Engineer: What surface does this 80-residue minibinder cover on its target, a tetratricopeptide repeat protein from Kiloniella?

Target: MKPFFASLLIFIAQIFCSPLQAADLDKGKTALIRGDYPAALTELTPLAEQGNATAQYYLGVMYKEGQGVAPDDALSHQWLTKSAVNGEAQAQMMLGMMYHFGSGVEENMDTARKWYQLAADQGLEEAQTVLVIIAE

Starting binder: LEEQFREVEELLEELKRKHREAGGRLMLSHVRFAAKLFEEVKRMIEKAEREGMTEEVRRELEEIMRAFKRMLQRFIAMLQ

Computed backbone of the complex, before any changes:
């Protein structure tokens, strides 16, 4: 009897340890805003590796801007693509901008419009606006 | 149209100023994008002026200006 409830509590705690990572996203974003890039990487990298689209977006931005890491357009593009495929509208917008201006990739307006359209379809108003501006 | 272009230009400068006041770390890509997009719109207006601006083209450029103004206002709000 004695270890049974302890084992159940440890099992329950192990199941709920995963929710601590949801709180870590906010810590990562806050660290980014502060310019505490080592803290931002510590919080965001495990989440991005686990498929968190918002964390993947922030890492992609960090590599594009050289925030706490050496600038790396290829790695930025890889993280932003994962984020965009996972449905993050801000990452779809960023990919649109990268193809629009050839930032880290060869300029491609057809690809840019497709990414802008996906973000706009999710209700991202800045993507809707860009589509109006480039609609010639 | 000239008034709307001036309003967009003023909003872009306000966005840049507020971005600097916020420390220059948040939304840097959005600010750079807005600046590049403004140069594209400026070239569109200059082209229309060189080629003779019909009323249809003027209305289209005015709609573009209103949309751009809304985007800049949203970016400014995101920094607050």
């Amino acid at each position: 009897m004695k270890p049974f409830f302890a084992s159940l509590l440890i099992f329950i705690a192990q199941i709920f340890c995963s929710p601590l990572q949801a709180a870590d996203l906010d810590k990562g974003k806050t660290a980014l805003i502060r310019g505490d890039y080592p803290a931002a990487l510590t919080e965001l990298t495990p989440l991005a590796e686990q498929g968190n689209a918002t964390a993947q977006y922030y890492l992609g931005v960090m590599y594009k801007e050289g925030q706490g890491v050496a600038p790396d357009d290829a790695l930025s593009h890889q993280w932003l693509t994962k984020s965009a495929v996972n449905g993050e509208a801000q990452a779809q917008m960023m990919l649109g901008m990268m193809y629009h201006f050839g930032s880290g990739v060869e300029e491609n307006m057809d690809t840019a419009r497709k990414w802008y359209q996906l973000a706009a379809d999710q209700g991202l108003e800045e993507a809707q606006t860009v589509l109006v501006i480039i609609a010639e | 149209l000239e008034e709307q272009f001036r309003e967009v230009e003023e909003l872009l400068e306000e966005l840049k100023r507020k971005h600097r006041e916020a420390g220059g770390r948040l939304m840097l890509s959005h600010v750079r994008f807005a600046a590049k997009l403004f140069e594209e719109v400026k070239r569109m207006i200059e082209k229309a002026e060189r080629e003779g601006m019909t009323e249809e083209v003027r209305r289209e450029l005015e709609e573009i200006m209103r949309a751009f103004k809304r985007m800049l206002q949203r970016f400014i709000a995101m920094l607050q």

Analyst: A largely helical face, where the target's hydrophobic Met94, Met97, Phe101, Val130 and Ile133 are flanked by acidic Glu65, Glu125 and Glu126. The binder lays its second and third helices across it. All structures and effects of changes here are computed predictions, not measurements. Changed residues are always the binder's, and the partners they touch are the target's.

Engineer: The first round is R32Y+K36N, in helix 2. What happens?

Analyst: Arg32 forms a salt bridge with Glu65, and Lys36 lies against Phe101. The variant underperforms in silico. It has no reliable pose, so neither change can be singled out.

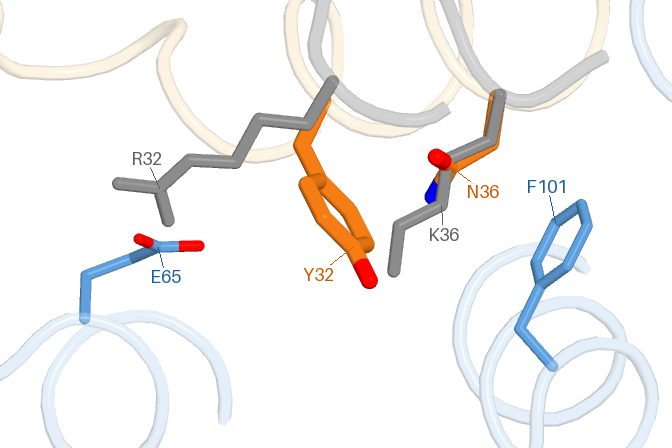
R32Y+K36N near target Glu65 and Phe101, with old side chains gray, new ones orange and target residues blue. Throughout, dashed lines are the polar contacts of just the one model drawn; the text follows the consensus of the predictions, so the two can differ.

Engineer: And R32H+K36V?

Analyst: This replaces the same partners of Glu65 and Phe101, and is also predicted to bind worse. Its placement is uncertain, and the start remains the baseline, the best design so far.

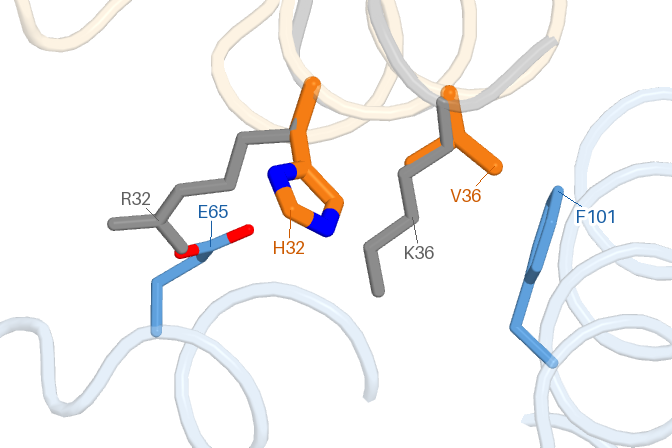
R32H+K36V overlaid on the earlier pose, beside target Glu65 and Phe101.

Engineer: What about K36Y alone?

Analyst: With the lysine on Phe101 replaced, the modelled interaction gets stronger, and K36Y enters the baseline. Tyr36 meets both His100 and Phe101, so a ring probably suits these aromatic neighbours. The pose also shifts: binder Glu40 and Val41 reach Ile133, while binder Ser29 and His30 lose hydrogen bonds.

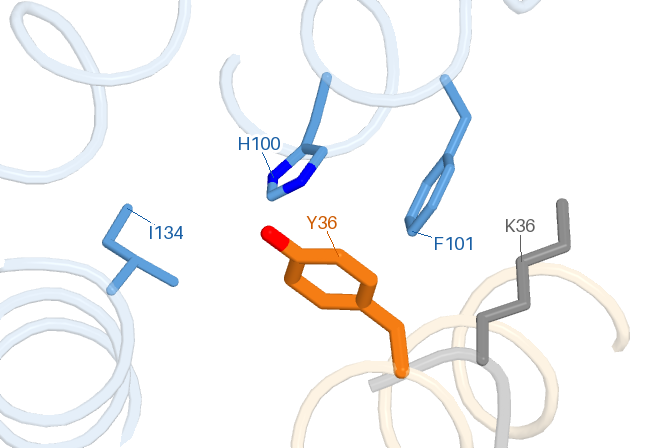
K36Y with target His100, Phe101 and Ile134.

Engineer: How does S29M fare, in the same helix?

Analyst: Ser29 now only grazes Lys64 and Met97. The variant is predicted to bind far better and becomes the baseline. Met29 nestles against Met94, Met97 and Met98, probably covering a greasy patch for which serine is too short and polar. Binder Arg25 also gains hydrogen bonds to Lys64 and Glu65 and a salt bridge to Asp73.

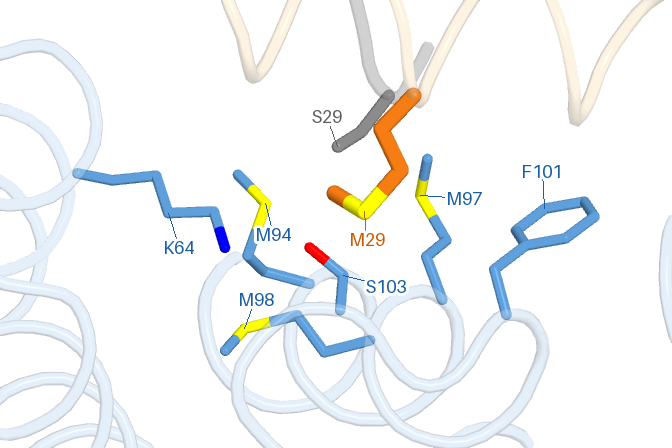
S29M among target Met94, Met97 and Met98.

Engineer: What does R70Y do in helix 3?

Analyst: Arg70 pairs with Glu125. The change is predicted to be very damaging. Tyr70 finds no lasting partner, and distant binder Arg25 loses its new bonds, so the cost may reflect a wider disturbance than the missing charge.

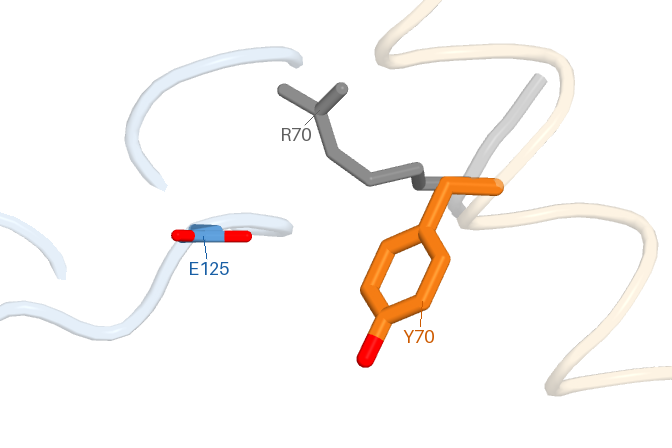
R70Y beside target Glu125.

Engineer: And H30I, back in helix 2?

Analyst: His30 rests on Met97. Isoleucine is predicted to be tolerated, with no clear gain, so the baseline stays. Ile30 only brushes Met97, suggesting that close packing here matters little.

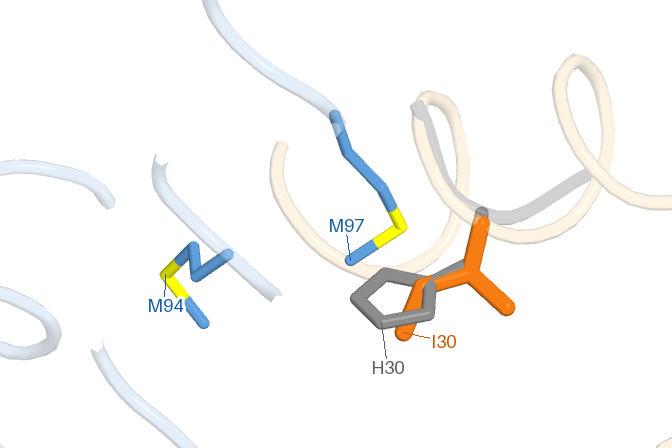
H30I near target Met94 and Met97.

Engineer: What comes of L26V+F68Y?

Analyst: Leu26, in helix 2, touches Met94 and Glu65, and its backbone hydrogen-bonds to the latter. Phe68, in helix 3, sits on Ile133. The modelled interaction gets weaker. Both new side chains make only glancing contact, and binder Arg25 loses its bonds, despite new contacts for binder Met27 and Met29. Valine may be too short, but its effect isn't isolated.

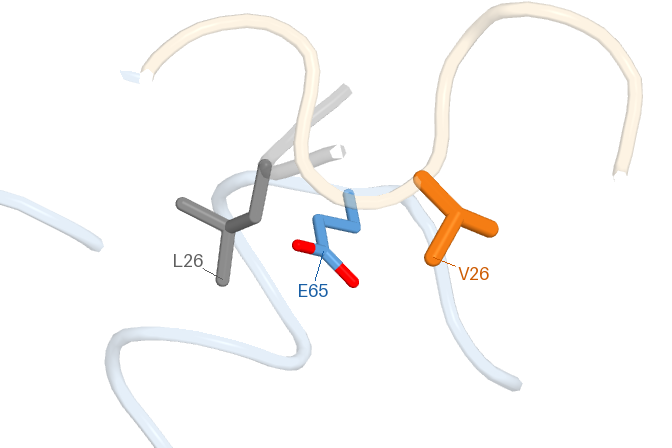
L26V near target Glu65, with the old binder overlaid on the new pose.

Engineer: How about Y36H+R74H?

Analyst: Tyr36 contacts His100 and Phe101, while Arg74, in helix 3, forms salt bridges with Glu125 and Glu126. The pair underperforms in silico. His36 keeps only Phe101, and His74 trades the bridges for a hydrogen bond to Glu126. Either the smaller ring or the lost charge could be responsible.

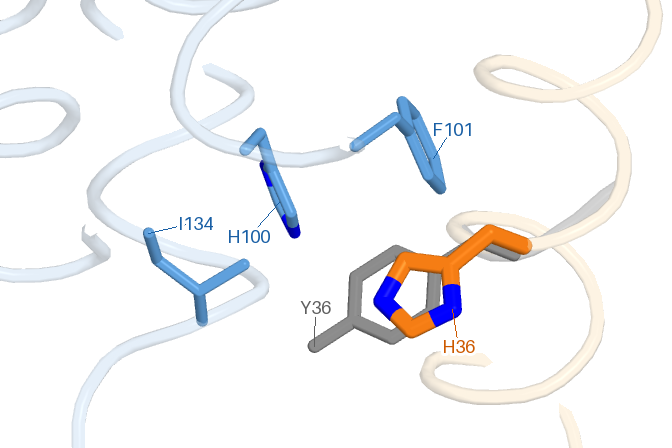
Y36H with target His100, Phe101 and Ile134.

Engineer: And R70H+M71N?

Analyst: Arg70 bridges to Glu125, and neighbouring Met71 lies against Glu126 and Thr129. This variant is predicted to bind far worse. No dependable pose emerges, so poor packing by the short, polar asparagine is only a guess.

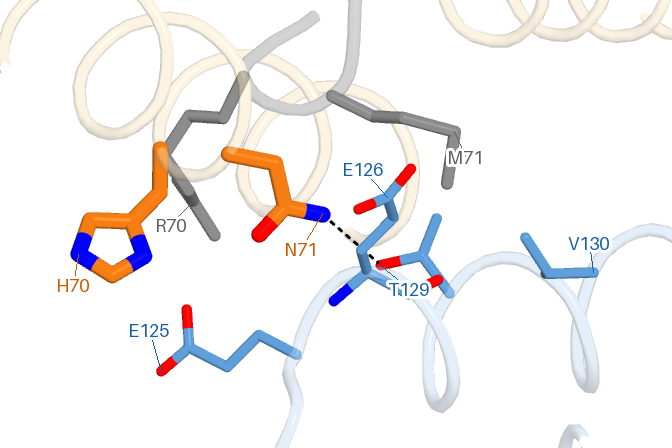
R70H+M71N near target Glu125, Glu126 and Thr129.

Engineer: What happens with L37M?

Analyst: Leu37, in helix 2, covers Val130 and Ile133. The change is predicted to be damaging. Met37 keeps both partners, although binder Phe33 loses touch with Tyr116. The contacts don't clearly explain this result.

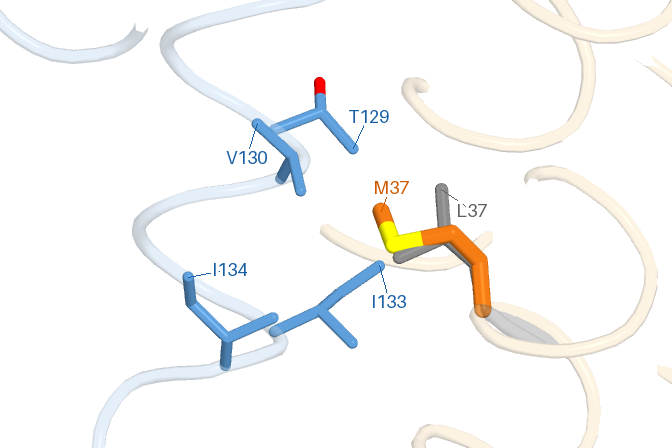
L37M beside target Val130 and Ile133.

Engineer: And F33N+R74H?

Analyst: Phe33, in helix 2, sits among Met93, Met97, His100, Phe101, Tyr116 and Val130, while Arg74 pairs with Glu125 and Glu126. The modelled interaction gets much weaker. The binder can't be placed reliably; plausibly both a polar group in the hydrophobic centre and the lost charge hurt.

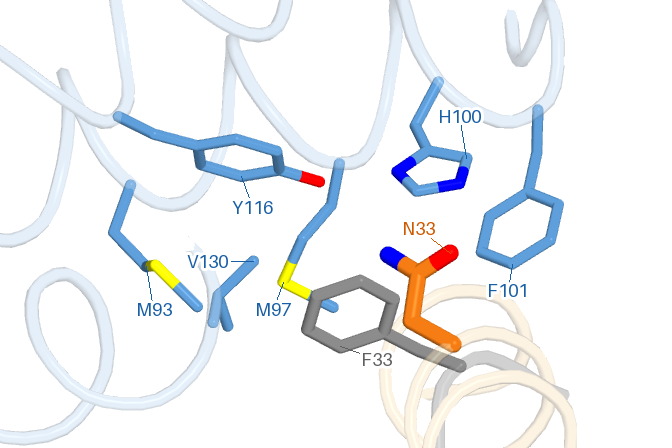
F33N overlaid on the earlier pose, among target Met97, Phe101 and Val130.

Engineer: What does the round with R25H+M44W show?

Analyst: At one end of helix 2, Arg25 bonds with Lys64, Glu65 and Asp73. Toward the other, Met44 skims Ile133. The variant underperforms badly in silico. Trp44 reaches Glu136, but His25 hardly meets Glu65, and binder Leu26 leaves Met94. Losing the arginine's network is a likely cause, though tryptophan may contribute.

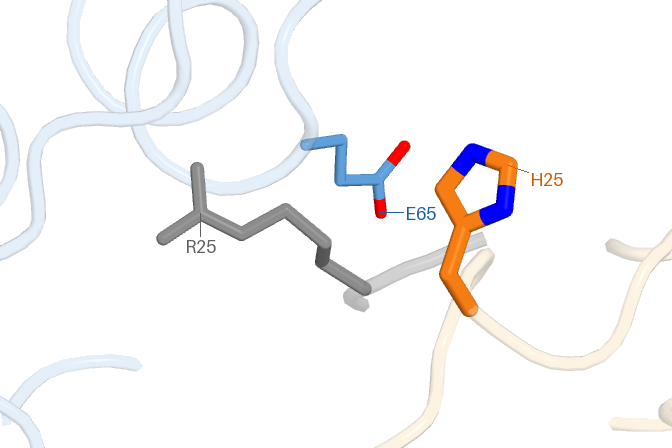
R25H near target Glu65, with the old binder overlaid on the new pose.

Engineer: How does L26E do?

Analyst: Leu26 leans on Glu65 and Met94. With glutamate there, the design is predicted to bind worse. Glu26 loses Met94 and only grazes Glu65, and binder Arg25's bonds disappear. Charge repulsion may play a part, but the valine variant looks similar, which points to lost leucine packing.

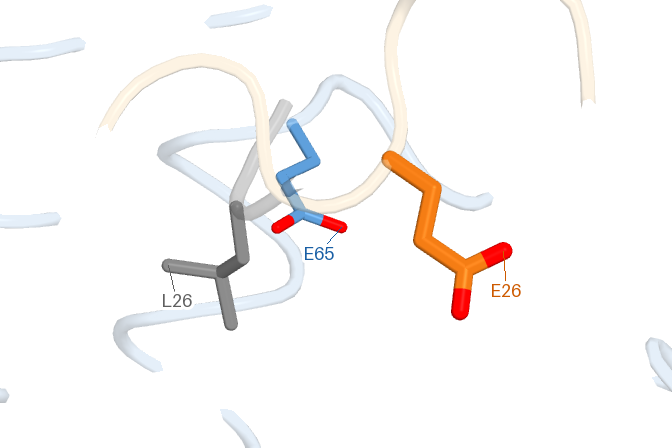
L26E near target Glu65, with the old binder overlaid on the new pose.

Engineer: And R25Y+L37F?

Analyst: Arg25 holds Lys64, Glu65 and Asp73, and Leu37 contacts Val130 and Ile133. The combination is predicted to be severely damaging. Without a trustworthy pose, the lost salt bridge and crowding by phenylalanine both remain conjectures.

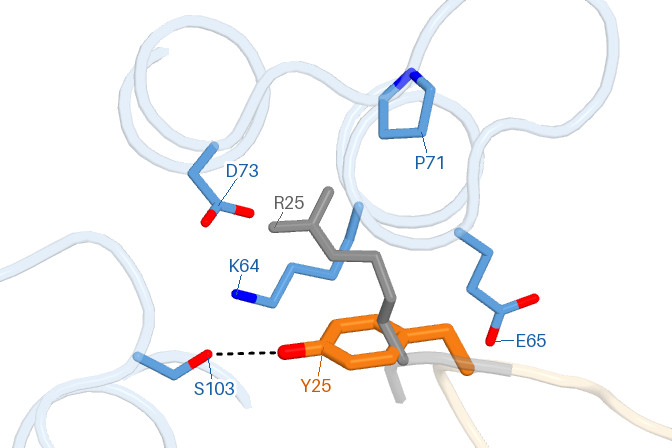
R25Y with target Lys64, Glu65 and Asp73.

Engineer: What about R70S+R74Q?

Analyst: Both arginines pair with Glu125, and Arg74 also with Glu126. The modelled interaction weakens. Ser70 has no stable contact, Gln74 touches Glu126 without a salt bridge, and binder Ile64 leaves Ile133. This acidic edge seems to favor some positive charge opposite it.

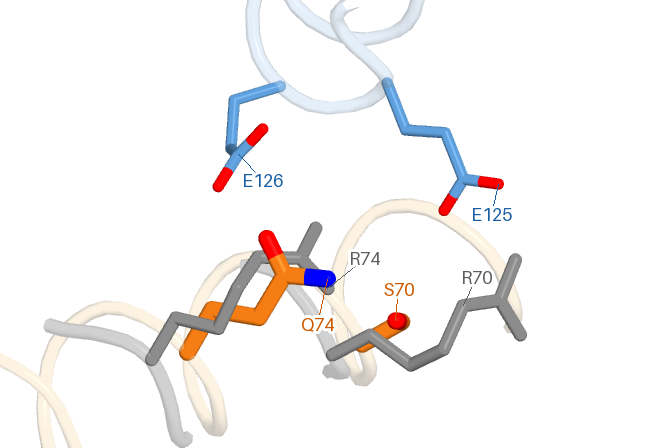
R70S+R74Q beside target Glu125 and Glu126.

Engineer: And F33L+M71L?

Analyst: Phe33 occupies the hydrophobic centre around Met97 and Phe101, and Met71 rests on Glu126 and Thr129. The pair outperforms the baseline in silico and is carried forward. Leu33 touches just Met97, Phe101 and Val130, while Leu71 keeps methionine's partners. Leucine may fit more comfortably, but the contacts don't explain the gain, and neither change can take sole credit.

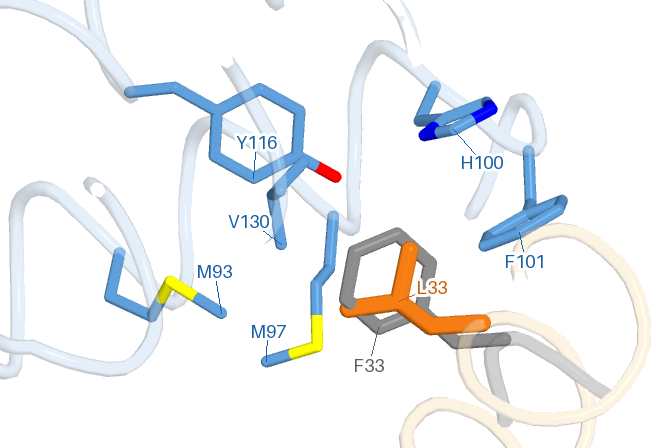
F33L among target Met93, Met97, His100, Phe101, Tyr116 and Val130.

Engineer: What follows from L33K+L37F?

Analyst: Together these leucines cover Met97, Phe101, Val130 and Ile133. Predicted binding is far worse. There is no credible pose to inspect, though burying lysine's charge would probably be costly, and the bulkier Phe37 may add strain.

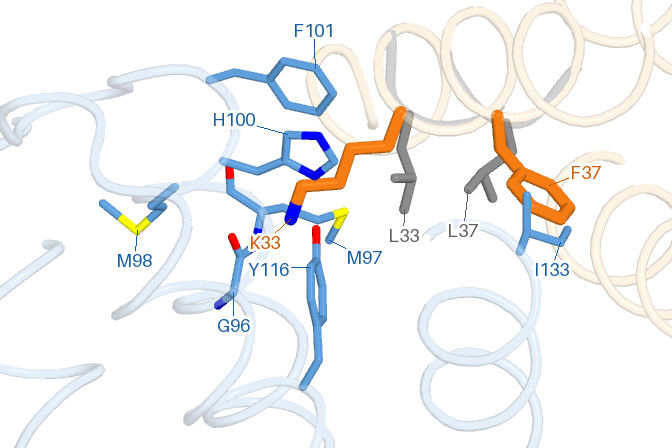
L33K+L37F overlaid on the earlier pose, near target Met97, Phe101 and Ile133.

Engineer: How about M44K?

Analyst: Met44 scarcely reaches Ile133. The modelled interaction is essentially unchanged, so methionine stays. Lys44 touches Ile133 and hydrogen-bonds to the backbone there and at Ala135, while binder Glu40 loses Ile133. Such peripheral bonds may gain little over bonds to water.

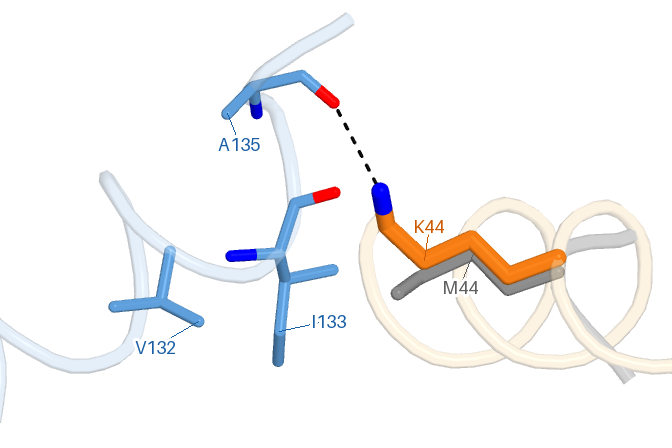
M44K with target Val132, Ile133 and Ala135.

Engineer: And R70S alone?

Analyst: In this baseline, Arg70 only brushes Glu125. Serine is predicted to be tolerated, but brings no advantage and isn't kept. Ser70 has no steady partner. That hints that Arg74 matters more in the earlier R70S+R74Q round, although the baselines differ.

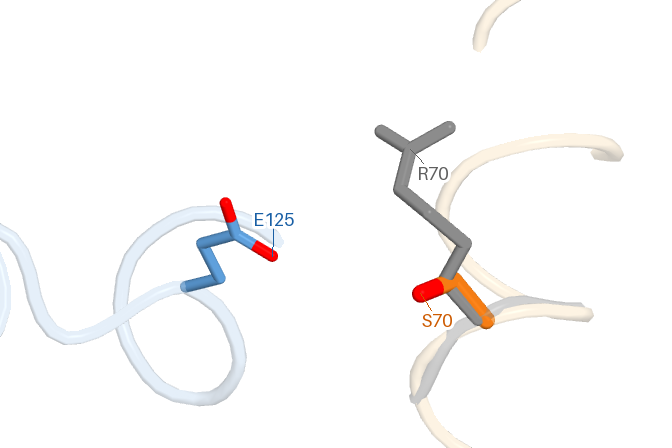
R70S beside target Glu125.

Engineer: Which design ranks best overall?

Analyst: The one carrying S29M+F33L+K36Y+M71L, which has a confidently modelled interface and is predicted to bind far better than the start.

Its sequence: LEEQFREVEELLEELKRKHREAGGRLMLMHVRLAAYLFEEVKRMIEKAEREGMTEEVRRELEEIMRAFKRLLQRFIAMLQ

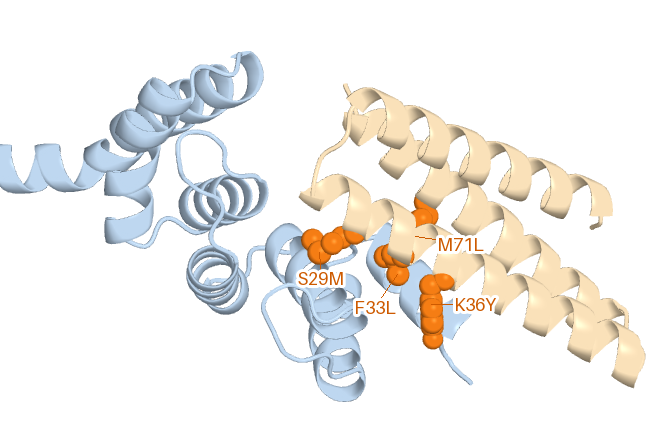
The final complex, with the target pale blue, the binder pale orange and side chains that differ from the start as orange spheres.

Engineer: So what does this target want from a binder?

Analyst: The predictions favor a hydrophobic face on binder helix 2: Leu26 against target Met94, Met29 in the methionine patch, Leu33 over Met97 and Phe101, Tyr36 beside His100 and Phe101, and Leu37 on Val130 and Ile133. Binder Leu71, favored together with Leu33, extends the packing along helix 3. At the edges they favor positive charge, with binder Arg25 facing Asp73 and binder Arg74 facing Glu125 and Glu126.

The binder tolerates isoleucine at 30, lysine at 44 and serine at 70. The predictions argue against tyrosine at 70, glutamate at 26 and even methionine at 37. They also disfavor polar residues at 33 or 71 and replacing Arg25, Arg32 or Arg74, though that evidence comes only from paired changes.